Scientist: This site on the putative damage-inducible protein DinB from Actinomycetes sets aromatic side chains beside a loop rich in aspartate and proline, with arginines nearby. How does a helical minibinder of 69 residues satisfy both greasy and charged surfaces?

The target is: MHQETGLVSIPKVTDLPPDPNVGSGERQMLTEFLDYYRAVIRRKVEGVSDEALKQSISPSTMTLGGLLKHLAFVEDYWFSFRLLGQEPSEPWRSAPWDDDPDWDWSSAATDTGAEIMALYDESVDASRKVQLDTSDLDAQVVQPINGQEDMSYRWVLVHMIEEYARHAGHADLLRERIDGQTGD

The starting binder is: SEEERRELIRRIERRIRRLAELDPEAAAEAAREFERIRRGNLRDLYVALFNLRELRLEARRRAEAARAR

Colleague: The starting binder has no reliably predicted position on the target, so its contacts are unknown. All structures and binding effects here come from calculation rather than measurement.

Scientist: The first round makes R43Y/E54K in the binder's third helix. What happens?

Colleague: Neither original residue has a known partner, and predicted affinity decreases. The pair removes one positive charge and reverses a negative one, but the complex stays too uncertain to show which matters.

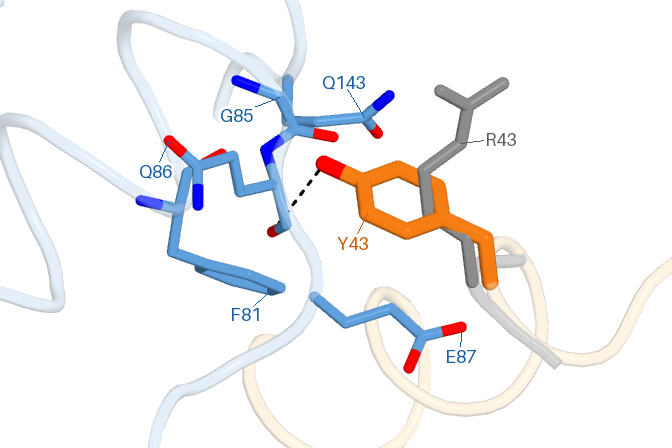
R43Y near target F81, E87 and Q143, with the old side chain gray, the new one orange and target residues blue. Here and below, any dashes link polar atoms that lie close in one sampled model; the discussion ignores those that don't recur across predictions.

Scientist: What about R67E, at the far end of that helix?

Colleague: R67 has no established contact. Reversing its charge leaves predicted affinity about the same, and the binder's position remains unsettled.

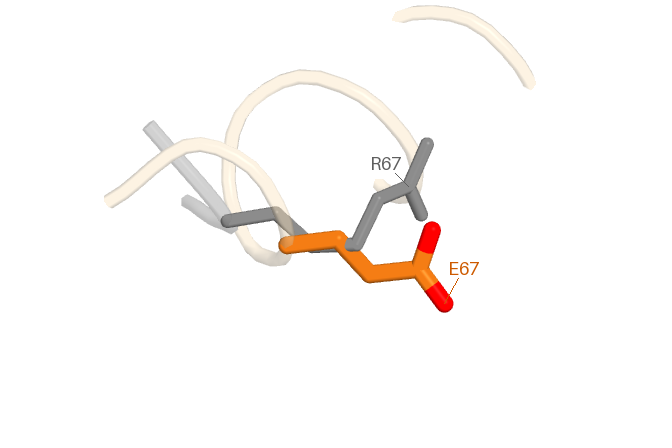
R67E, with no target residue close enough to draw.

Scientist: And R18W/V47E, in the first and third helices?

Colleague: Again I can assign no partners to the originals. This variant is expected to be a weaker binder. It trades a charge for a large ring and a small hydrophobic group for an acid, and either could be responsible.

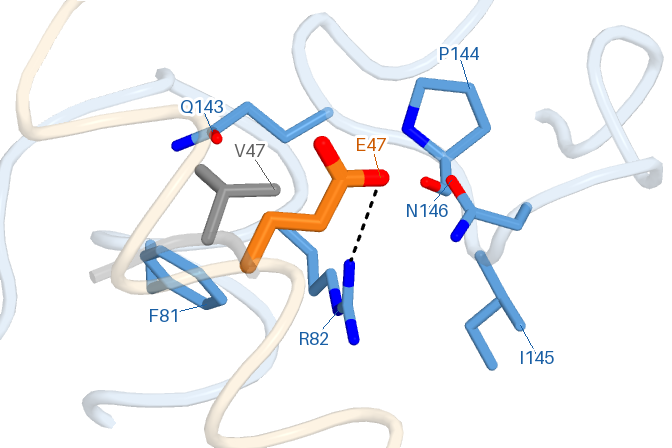
V47E near target F81, R82, Q143 and I145.

Scientist: How does R43Y fare alone?

Colleague: It scores below the running best, still the starting design. Tyrosine is therefore unfavorable here even without E54K. Losing a flexible cation may be the cost, though no dependable contacts confirm that.

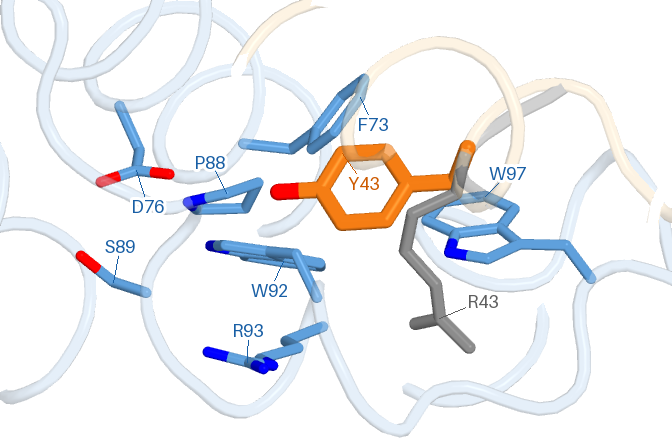
R43Y near target F73, P88, W92 and R93, with the old binder overlaid on the new pose.

Scientist: What does F50W do in the third helix?

Colleague: What F50 touches is undetermined, and the prediction hardly moves. A larger aromatic seems tolerated, but does not settle the binder into place.

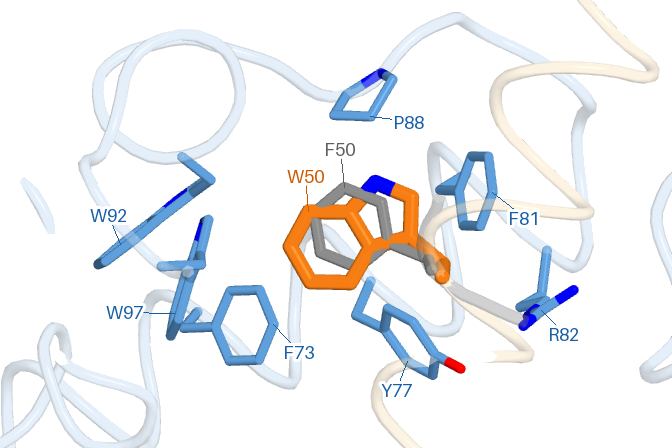
F50W near target F73, Y77, F81 and W97.

Scientist: Then E4K/F50I, which also changes the start of the first helix?

Colleague: With partners unknown for both residues, the pair is expected to reduce affinity. I cannot separate the charge reversal from the loss of the ring.

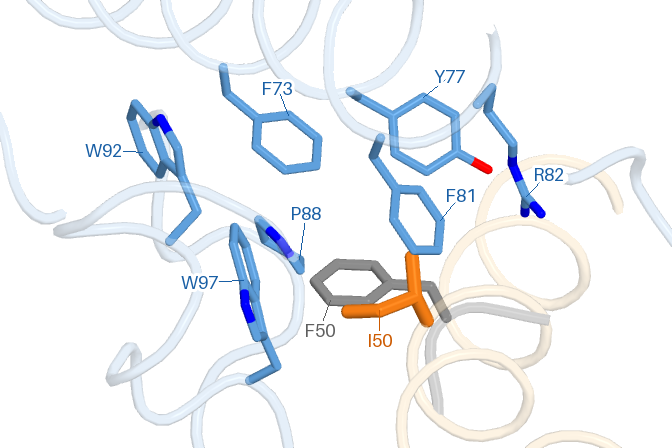
F50I near target F73, Y77, F81 and W97.

Scientist: What about R14L in the first helix?

Colleague: R14 cannot yet be matched to a target residue. Leucine scores about level with it, although an unplaced binder says little about whether that charge could be useful.

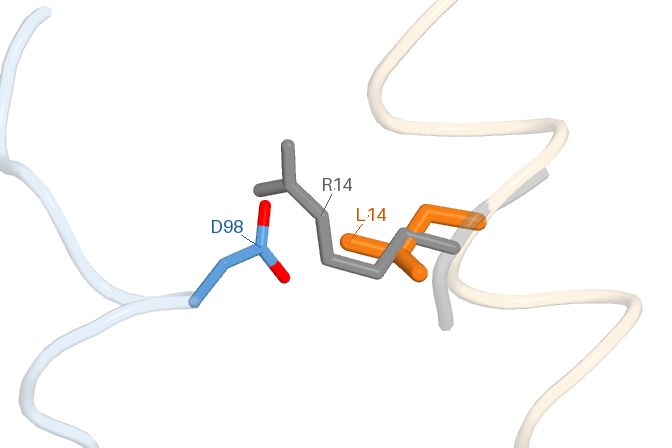
R14L near target D98.

Scientist: And R18K, a turn farther along?

Colleague: The partners of R18 are equally unclear, and predicted affinity is essentially unchanged. Lysine keeps the positive charge, so this is chemically a mild substitution.

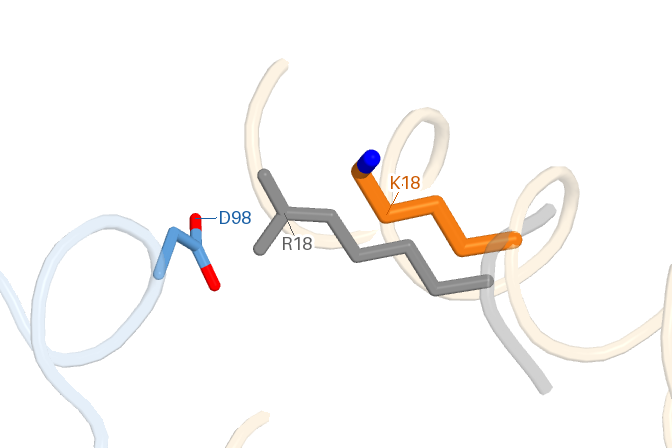
R18K near target D98.

Scientist: How does F50V compare?

Colleague: It comes out behind in the prediction, with the placement still unresolved. Since tryptophan is tolerated and both variants with a smaller, branched residue fall back, I infer that position 50 prefers a broad aromatic surface. Valine also suits helices less well.

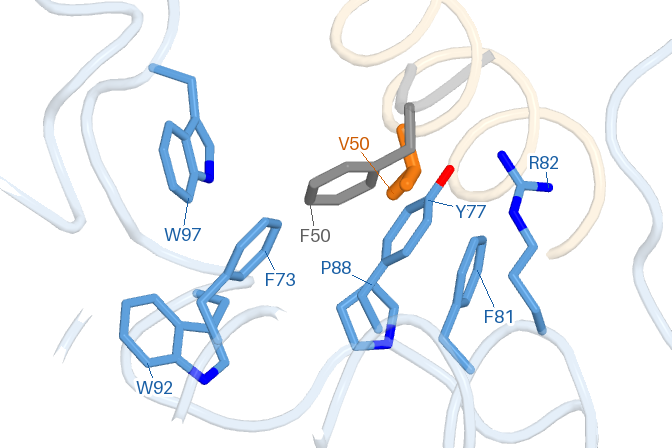
F50V near target F73, Y77, F81 and W97.

Scientist: What if the third helix takes R43H/F50I?

Colleague: That is expected to be a weaker binder. Histidine is shorter than arginine and mostly neutral, and isoleucine has no ring. This fits the earlier results at both positions, but there are no trustworthy contacts to divide the blame.

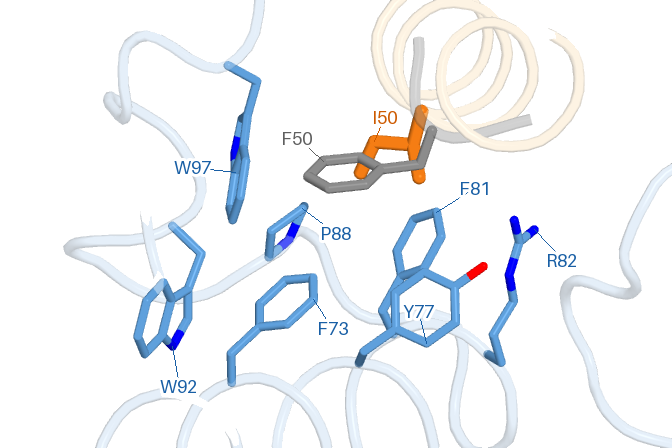
F50I near target F73, Y77, F81 and W97.

Scientist: And Y46S/N51A in the same helix?

Colleague: Neither starting residue has an assigned partner, and predicted affinity decreases. One substitution removes an aromatic ring and the other a hydrogen-bonding amide, so either packing or polar interactions might suffer.

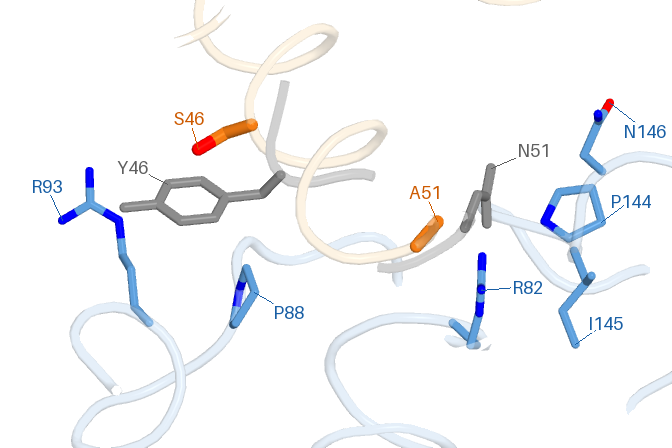
N51A and Y46S near target R82, P88, R93 and N146.

Scientist: What comes of E4W/R53G?

Colleague: The contacts of both charged residues are unknown, and the variant scores below the running best. Glycine could loosen the third helix as well as removing a charge, but the tryptophan could also contribute. No substitution so far is carried forward.

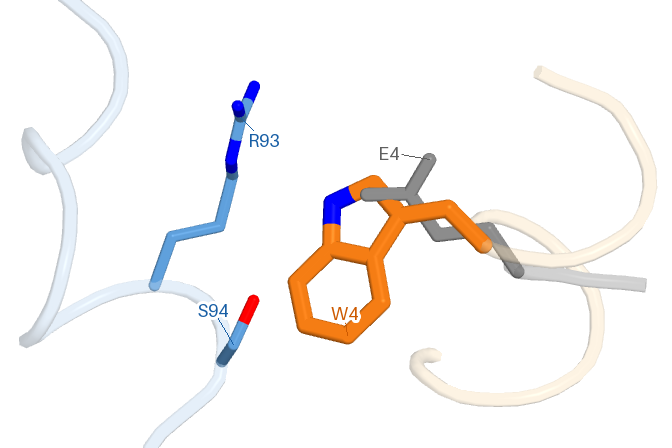
E4W near target R93 and S94.

Scientist: Next is R56F, also in the third helix. What does it do?

Colleague: R56 has no identifiable partner. With phenylalanine, predicted affinity increases greatly, and this becomes the running best. The binder now takes a well-defined position, with F56 resting against target P101. Aromatic faces pack well against proline rings, so F56 plausibly anchors the helix to the loop, though one contact may not explain so large a change.

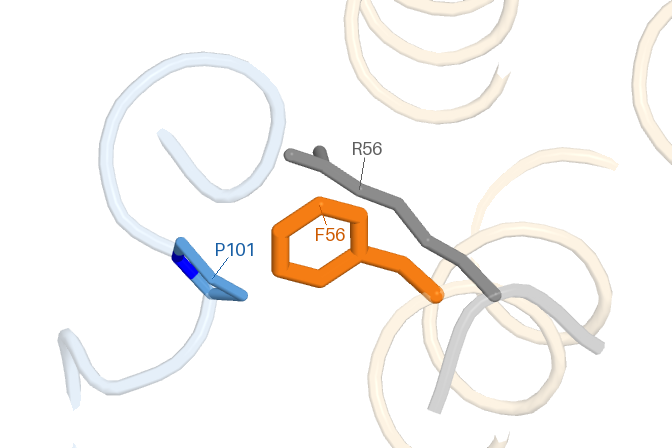
R56F near target P101.

Scientist: On that background, what about L42Y in the third helix?

Colleague: Binder L42 only grazes target E87 and R93. The substitution is expected to reduce affinity sharply, so leucine stays. Tyrosine just brushes E87, while binder R43 loses its packing against E87 and binder R15 loses its hydrogen bond to the backbone of target D98. The bulkier ring may shift how the binder sits, which would explain losses on two helices.

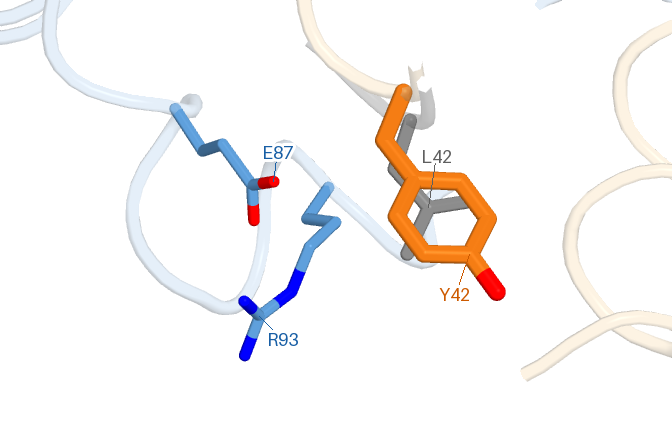
L42Y near target E87 and R93.

Scientist: What do R14 and R53 touch now, and how does R14K/R53Q fare?

Colleague: Binder R14 lies against target D98 and forms a salt bridge with D99. Binder R53 packs against target F73 and W97, hydrogen bonds to the P101 backbone and pairs with D104. The variant comes out far behind in the prediction and is dropped.

K14 still contacts D98 and pairs with both aspartates. Q53 keeps W97 and the backbone bond, but loses F73 and the D104 salt bridge. Elsewhere, binder R11 gains a bond to the target R93 backbone, while binder R15 and R43 lose the same contacts as in the previous round. I suspect the shorter, neutral glutamine, since arginine serves both aromatic and acidic neighbors, but neither substitution is tested alone.

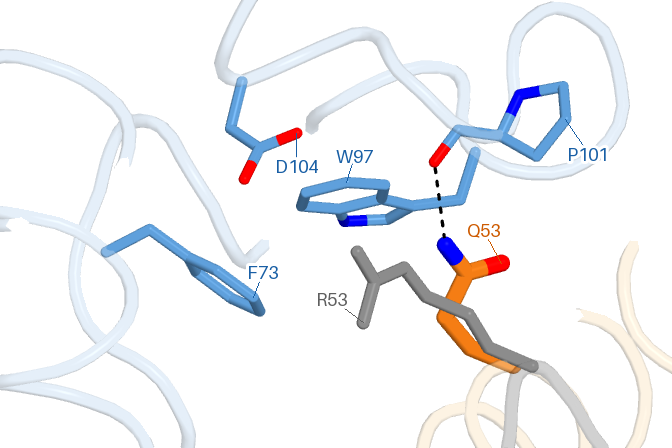
R53Q near target F73, W97, P101 and D104.

Scientist: What about Y46F/N51D in the third helix?

Colleague: Binder Y46 sits against target P88 and R93, with a hydrogen bond to R93. Binder N51 hydrogen bonds to target R82 and N146. The pair is expected to enhance affinity, and both substitutions join the running best.

F46 gives up the hydrogen bond but keeps its packing and extends it to target F81 and E87. D51 forms a salt bridge with R82 and bonds to the N146 backbone, and binder R53 now also packs against target P101. A ring without a hydroxyl may nestle closer, and a carboxylate complements arginine, but I cannot credit either separately.

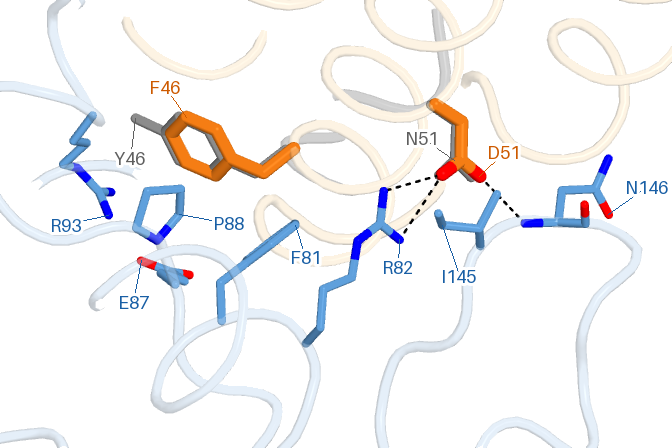
Y46F and N51D near target F81, R82, P88, R93 and N146.

Scientist: And R15L in the first helix?

Colleague: Binder R15 lies against target D98 and hydrogen bonds to the backbones of W97 and D98. The leucine variant is expected to be a stronger binder and is kept.

L15 retains only the packing on D98. However, binder R18 now bonds to the backbones of target D98 and D99, and binder R11 trades a bond to the target A95 backbone for packing on P96. Binder E54 loses contact with target I145. Perhaps removing one of several crowded arginines lets its neighbors engage the loop better, though the contacts alone do not establish a net gain.

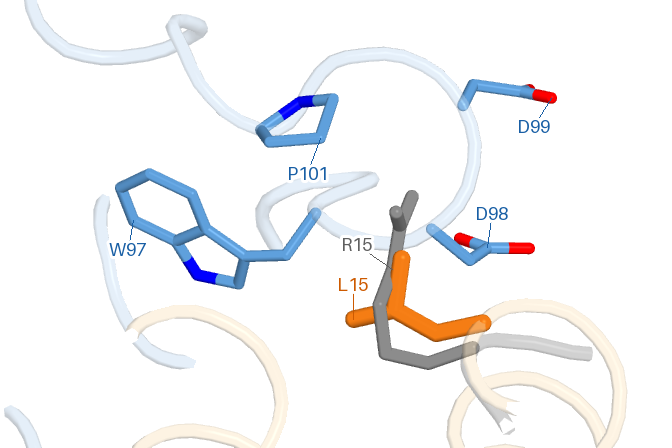
R15L near target W97, D98, D99 and P101.

Scientist: Which design is best overall?

Colleague: The one carrying R15L/Y46F/N51D/R56F. It scores far above the start, and its interface is predicted with confidence.

Its sequence is: SEEERRELIRRIERLIRRLAELDPEAAAEAAREFERIRRGNLRDLFVALFDLRELFLEARRRAEAARAR

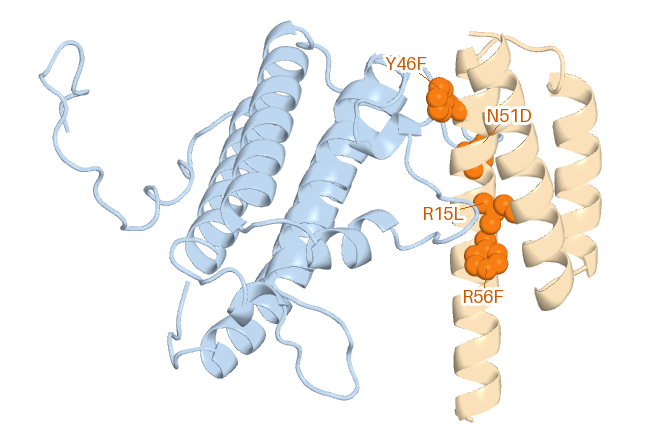
The final complex, with the target pale blue, the binder pale orange and side chains that differ from the start as orange spheres.

Scientist: So what does this target want from a binder?

Colleague: The predictions favor a hydrophobic face on the third helix. Binder F50 meets target F73, Y77, F81, P88 and W97, with binder F46 and V47 adding to the packing on F81. Binder F56 and L57 cover target P101, and the aromatic at 56 is the clearest single gain.

Around that face, they favor complementary charges. Binder D51 pairs with target R82, binder E4 with target R93, and binder R53 and R60 with target D104 and D102. Binder R43 hydrogen bonds to target Q143, and binder E54 to target Y77. On the first helix, R11, R14 and R18 engage the acidic loop at target D98 and D99, with leucine preferred at 15. Several of these roles rest on modelled contacts alone.

The predictions argue against tyrosine at binder positions 42 or 43 and a small branched residue at 50. Less certainly, because those substitutions come in pairs, they discourage losing the ring at 46 or the arginine at 53.